Client: Which surface does this minibinder cover on its target, a putative integron gene cassette protein from an uncultured bacterium?

Target: MTLQLTELEAKILERMARSTPAPAAALSGLEVTGRELTGAGSYTYFQSAVPIEIQDGYLAFQDLIVVPGVENGLGAALAVSSGQPEFLEIFTHGTESWDGTSSSFTIT

Starting binder: GRYLKVFADDEIEKVEVDGDEVIVYLKDLKVVADLKEKTAELIPDGDAEEPERLFVSVLKYDEDGNFIPLVIFRKGKLKKRDVKEKEVEL

Consultant: It covers strands bearing the target's Tyr43, Phe87 and Phe91, plus loops around Gln62, Asn72 and His93. All structures and binding effects here are computed and would need experiments to confirm them.

Client: What does the first round, Phe7→Thr, do?

Consultant: The predicted effect is strongly negative. On the binder's first strand, Phe7 rests against the target's Asn72, His93 and Gly94. Threonine offers only a hydrogen bond to the His93 backbone, probably a poor substitute for a broad ring.

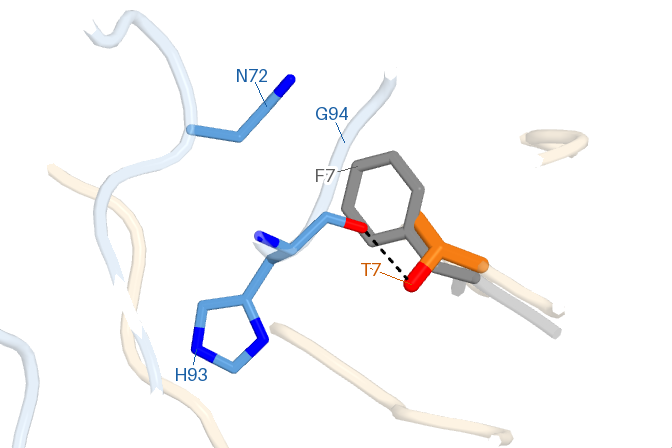
Phe7→Thr beside target Asn72, His93 and Gly94, with the old side chain gray, the new one orange and target residues blue. The close-ups each come from a single predicted structure, whose polar contacts are dashed; a bond that most other predictions lack is treated as absent in the text.

Client: And Arg74→Asn?

Consultant: It ranks about level with the baseline, our best design so far. On binder strand 7, arginine touches target Ala77 and Phe91 and forms a salt bridge with Glu89. Asparagine makes no lasting contact, but the binder shifts and gains contacts elsewhere, which may compensate.

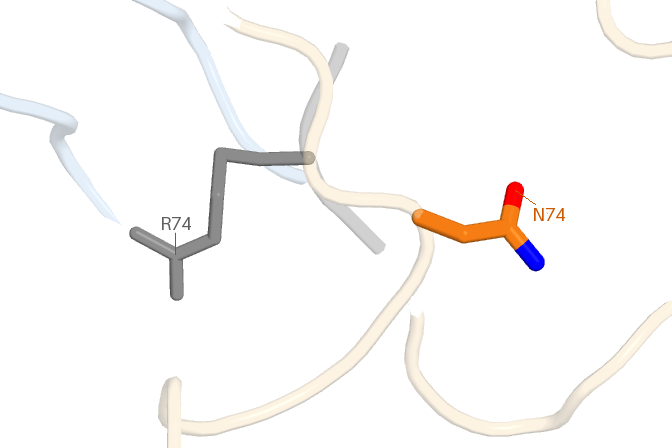
Arg74→Asn, with the old binder overlaid on the new pose.

Client: What about Phe55→His with Leu70→Val?

Consultant: Computed binding hardly moves. Both positions, on strands 6 and 7, lose target His93, but histidine keeps Phe91 and valine keeps Asp63 and Leu64. The binder's Ser57 gains contact with His93, perhaps offsetting the loss.

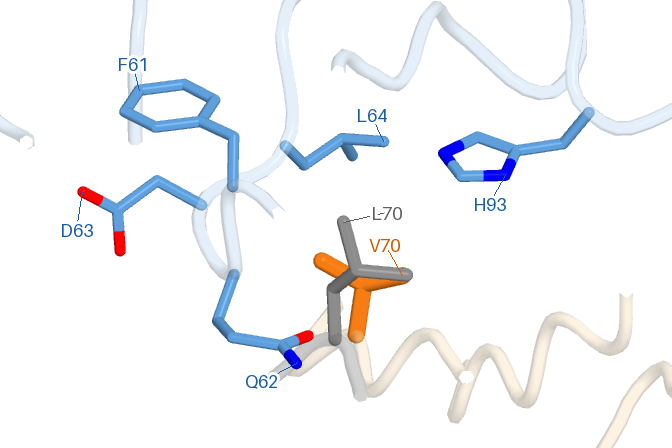
Leu70→Val near target Asp63, Leu64 and His93.

Client: How do Lys5→Met and Leu59→Val fare together?

Consultant: The design ranks lower. Uncharged methionine on strand 1 loses lysine's salt bridge to target Glu71 and hydrogen bond to Asn72. The shorter valine on strand 6 keeps His93 but loses Asn72. Either replacement could be responsible.

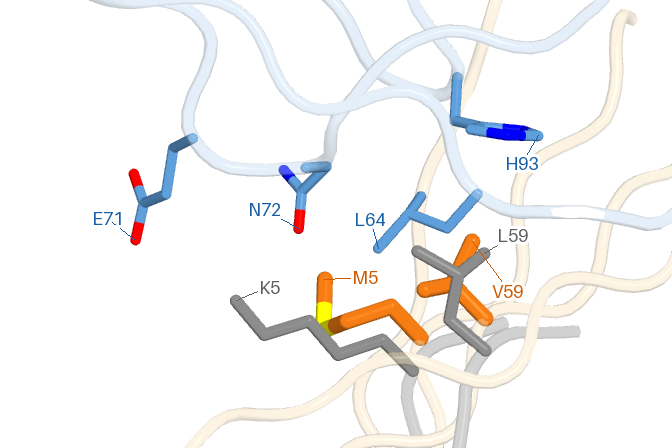
Leu59→Val and Lys5→Met near target Glu71, Asn72 and His93.

Client: Next, Lys38→Ser with Val83→Lys?

Consultant: Predicted affinity is about the same. Serine on strand 5 gives up the salt bridge to target Asp63 and only grazes Gln62. The new loop lysine keeps valine's contact with Gly94, reaches His93 and hydrogen-bonds to Thr92, so loss and gain may cancel.

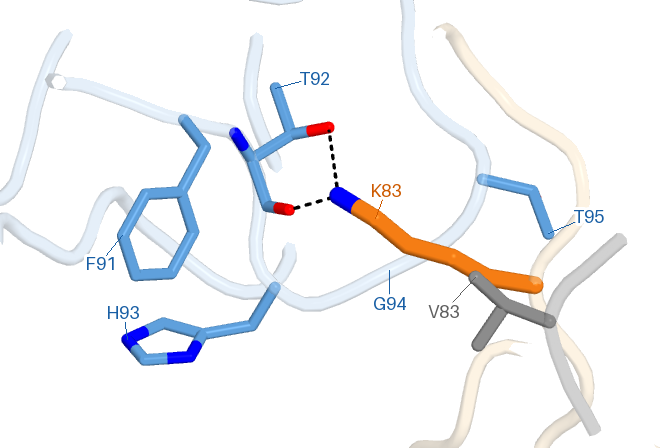
Val83→Lys beside target Thr92, His93 and Gly94.

Client: And Lys38→Arg with Lys77→Arg?

Consultant: The predicted effect is neutral. Both retain their charge, and Arg38 preserves the bonds to target Gln62 and Asp63. In the binder's loop, Arg77 still lies against target Tyr43 and Phe87, trading a backbone hydrogen bond to Tyr58 for a bond to Tyr45.

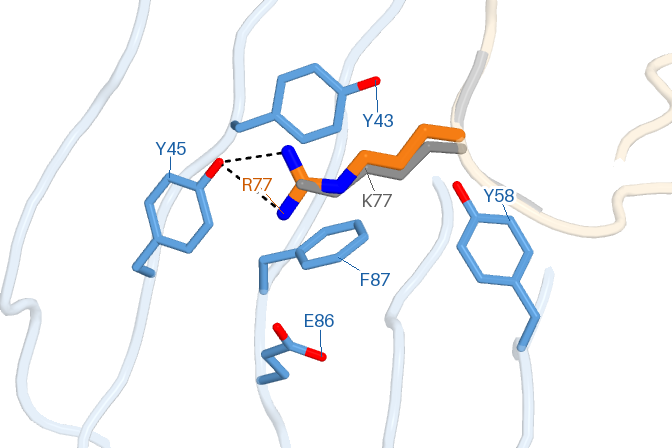
Lys77→Arg among target Tyr43, Tyr45, Tyr58 and Phe87.

Client: What happens with Arg74→His?

Consultant: The ranking holds steady. Histidine still touches target Ala77 and Phe91, and a hydrogen bond to Glu89 replaces the salt bridge, suggesting that a full charge is optional here.

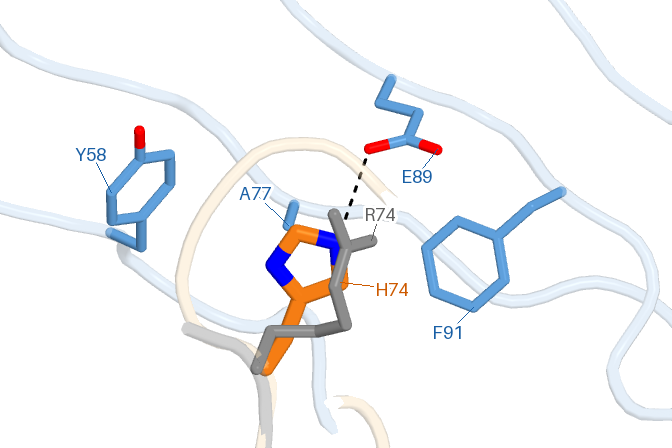
Arg74→His near target Ala77, Glu89 and Phe91.

Client: How about Ile72→Gln?

Consultant: Computed binding is essentially unchanged, so the starting design remains the baseline. On strand 7, isoleucine touches target Ala60, Phe91 and His93. Glutamine keeps only Ala60 of these, but hydrogen-bonds to the backbones of Phe61 and Ala76, while its own backbone bonds to Gln62.

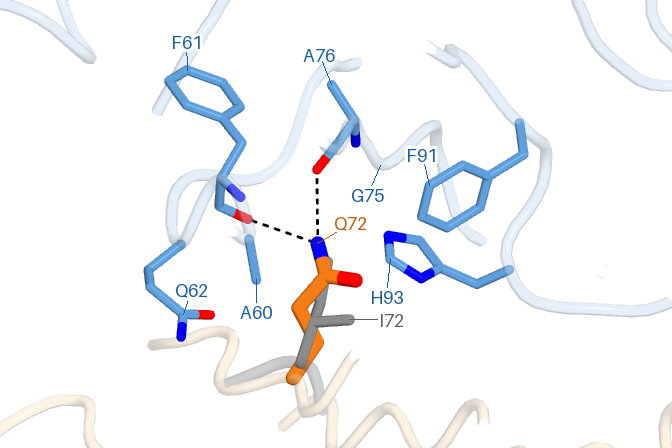
Ile72→Gln near target Ala60, Phe61, Gln62 and Ala76.

Client: And Ile72→Thr?

Consultant: This is a better predicted binder and becomes the baseline. Threonine also gives up target Phe91 and His93, keeps Ala60 and gains the backbone bond to Gln62. Since glutamine makes that bond too, it cannot be the whole explanation. A small, branched, polar side chain may simply fit better.

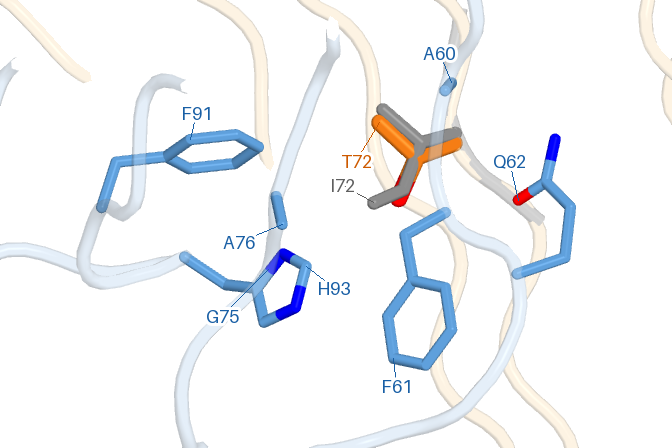
Ile72→Thr near target Ala60, Gln62 and Phe91.

Client: What does Leu70→Glu do?

Consultant: Computed binding goes down. Leucine lies against target Gln62, Asp63, Leu64 and His93. Glutamate adds hydrogen bonds to His93 and the Leu64 backbone but loses Gln62 and Asp63. A negative charge is plausibly unwelcome in this partly covered spot beside Asp63.

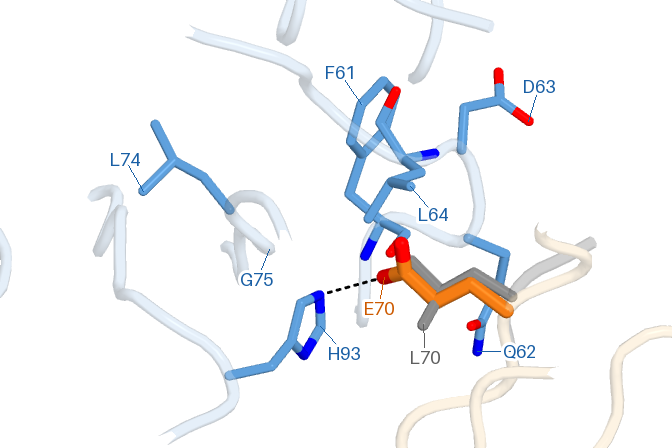
Leu70→Glu beside target Gln62, Asp63, Leu64 and His93.

Client: What about Pro69→Asn with Val83→Thr?

Consultant: The pair ranks higher, and both are carried forward. Neither residue at binder position 69, on strand 7, makes steady target contact. Thr83 adds target Thr95 to valine's Gly94 contact, and the binder's Thr72 now reaches Phe91. The credit cannot be divided between the replacements.

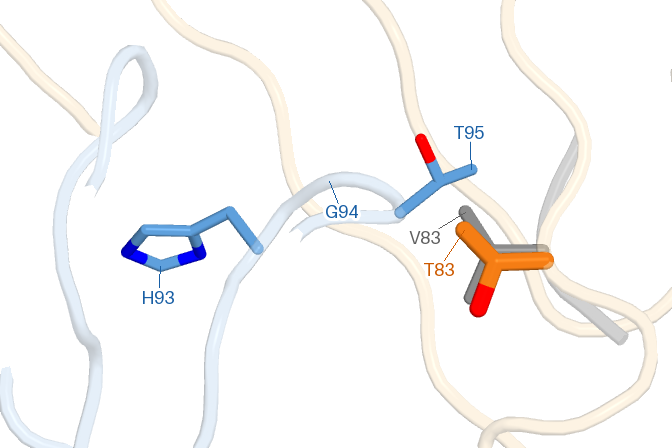
Val83→Thr beside target Gly94 and Thr95.

Client: Next, Lys77→Ile with Leu78→Met?

Consultant: Predicted affinity stays about level. Isoleucine keeps target Tyr43 and Phe87 but cannot make the hydrogen bond to Tyr45 that lysine has in this baseline. Methionine retains leucine's backbone bond to Tyr43. Nonpolar contact may be enough at binder position 77.

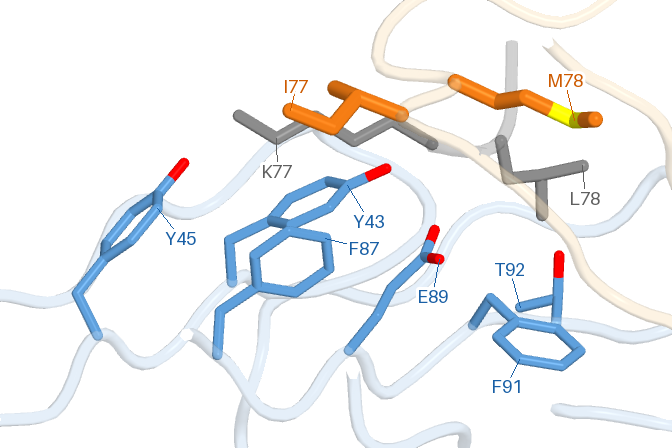
Lys77→Ile and Leu78→Met near target Tyr43, Tyr45 and Phe87.

Client: And Phe7→Arg with Leu78→Met?

Consultant: That is a far poorer predicted binder. Arginine touches target Asn72 and His93 and hydrogen-bonds to Asn72, but loses Gly94. Met78 keeps the backbone bond and seemed tolerated in the previous round, so the missing ring is the likelier cause, as with Phe7→Thr.

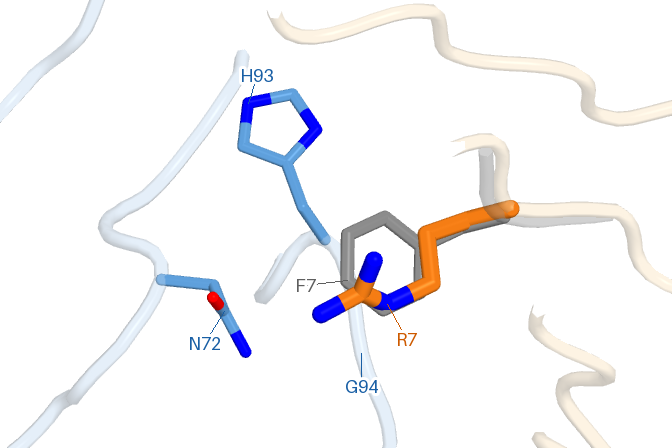
Phe7→Arg beside target Asn72, His93 and Gly94.

Client: How does Lys80→Phe fare?

Consultant: Its predicted effect is negligible. This loop lysine has no steady partner, and although phenylalanine reaches target Thr38, that peripheral contact apparently adds little.

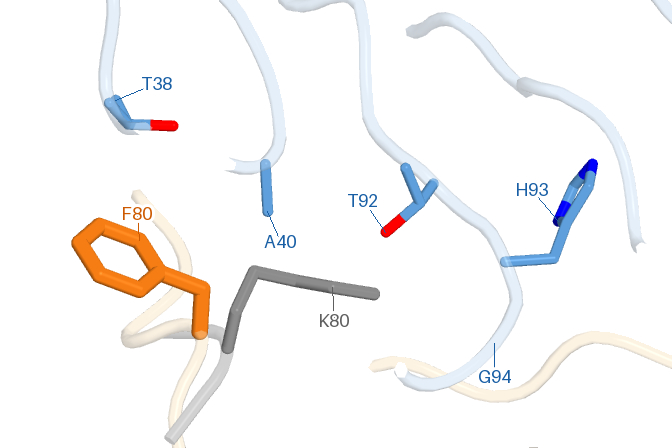
Lys80→Phe near target Thr38 and Ala40.

Client: What about Phe55→Val with Arg74→Met?

Consultant: Predicted affinity is lower. Valine keeps target Phe91 but loses His93. Methionine touches Tyr58, Ala77, Phe87 and Glu89, but loses Phe91 and the salt bridge. Both positions tolerated polar replacements earlier, and the pairing leaves the cause uncertain.

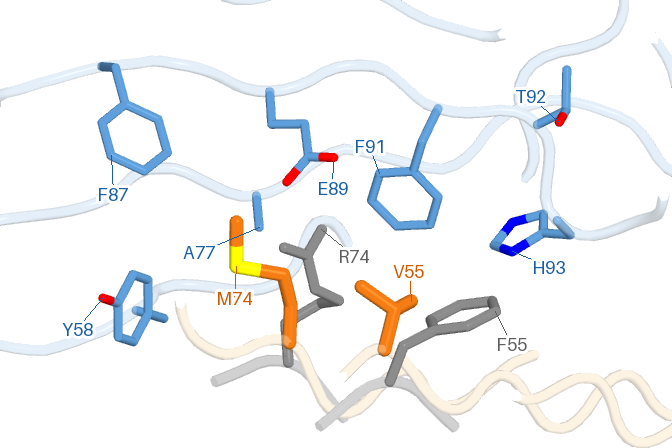
Arg74→Met and Phe55→Val near target Tyr58, Glu89, Phe91 and His93.

Client: And Leu78→Phe?

Consultant: Computed binding goes up, so it is kept. Like leucine, phenylalanine makes a backbone hydrogen bond to target Tyr43, so its own contacts do not explain the gain. Nearby, binder Gly76 gains a backbone bond to target Tyr58 and binder Arg81 reaches target Glu96, suggesting that the ring helps position the loop.

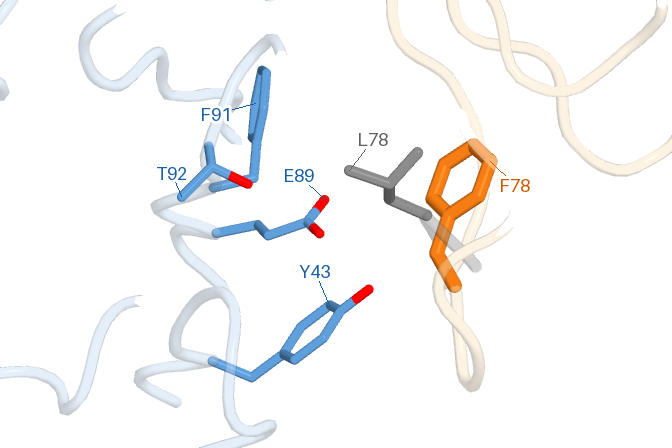
Leu78→Phe near target Tyr43, Glu89 and Phe91.

Client: Which design is best overall?

Consultant: This last one, carrying Pro69→Asn, Ile72→Thr, Leu78→Phe and Val83→Thr. It ranks far higher than the start, with a confidently predicted interface.

Final binder: GRYLKVFADDEIEKVEVDGDEVIVYLKDLKVVADLKEKTAELIPDGDAEEPERLFVSVLKYDEDGNFINLVTFRKGKFKKRDTKEKEVEL

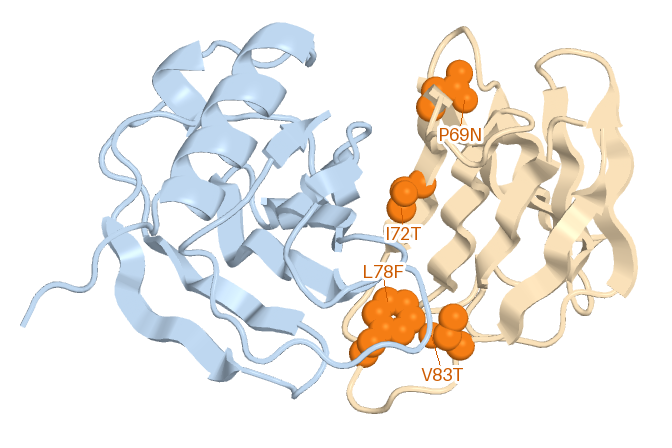
The final complex, with the target pale blue, the binder pale orange and side chains that differ from the start as orange spheres.

Client: So what does this target want from a binder?

Consultant: The predictions favor an aromatic ring at binder position 7 against the target's Asn72, His93 and Gly94, and a nonpolar residue at 70 beside target Leu64. They favor threonine at binder position 72 over target Ala60, and phenylalanine at 78 in the loop that meets target Tyr43. The binder's Asn69 and Thr83 are supported as a pair.

On evidence from paired replacements, they also favor keeping the binder's Lys5 and Leu59 by the target's Glu71 and Asn72, and a ring at 55 with a polar residue at 74 near target Phe91. Binder positions 38, 77 and 80 look more forgiving. The clearest predicted costs to avoid are giving up the binder's Phe7 ring and placing a negative charge at 70, even when new hydrogen bonds appear.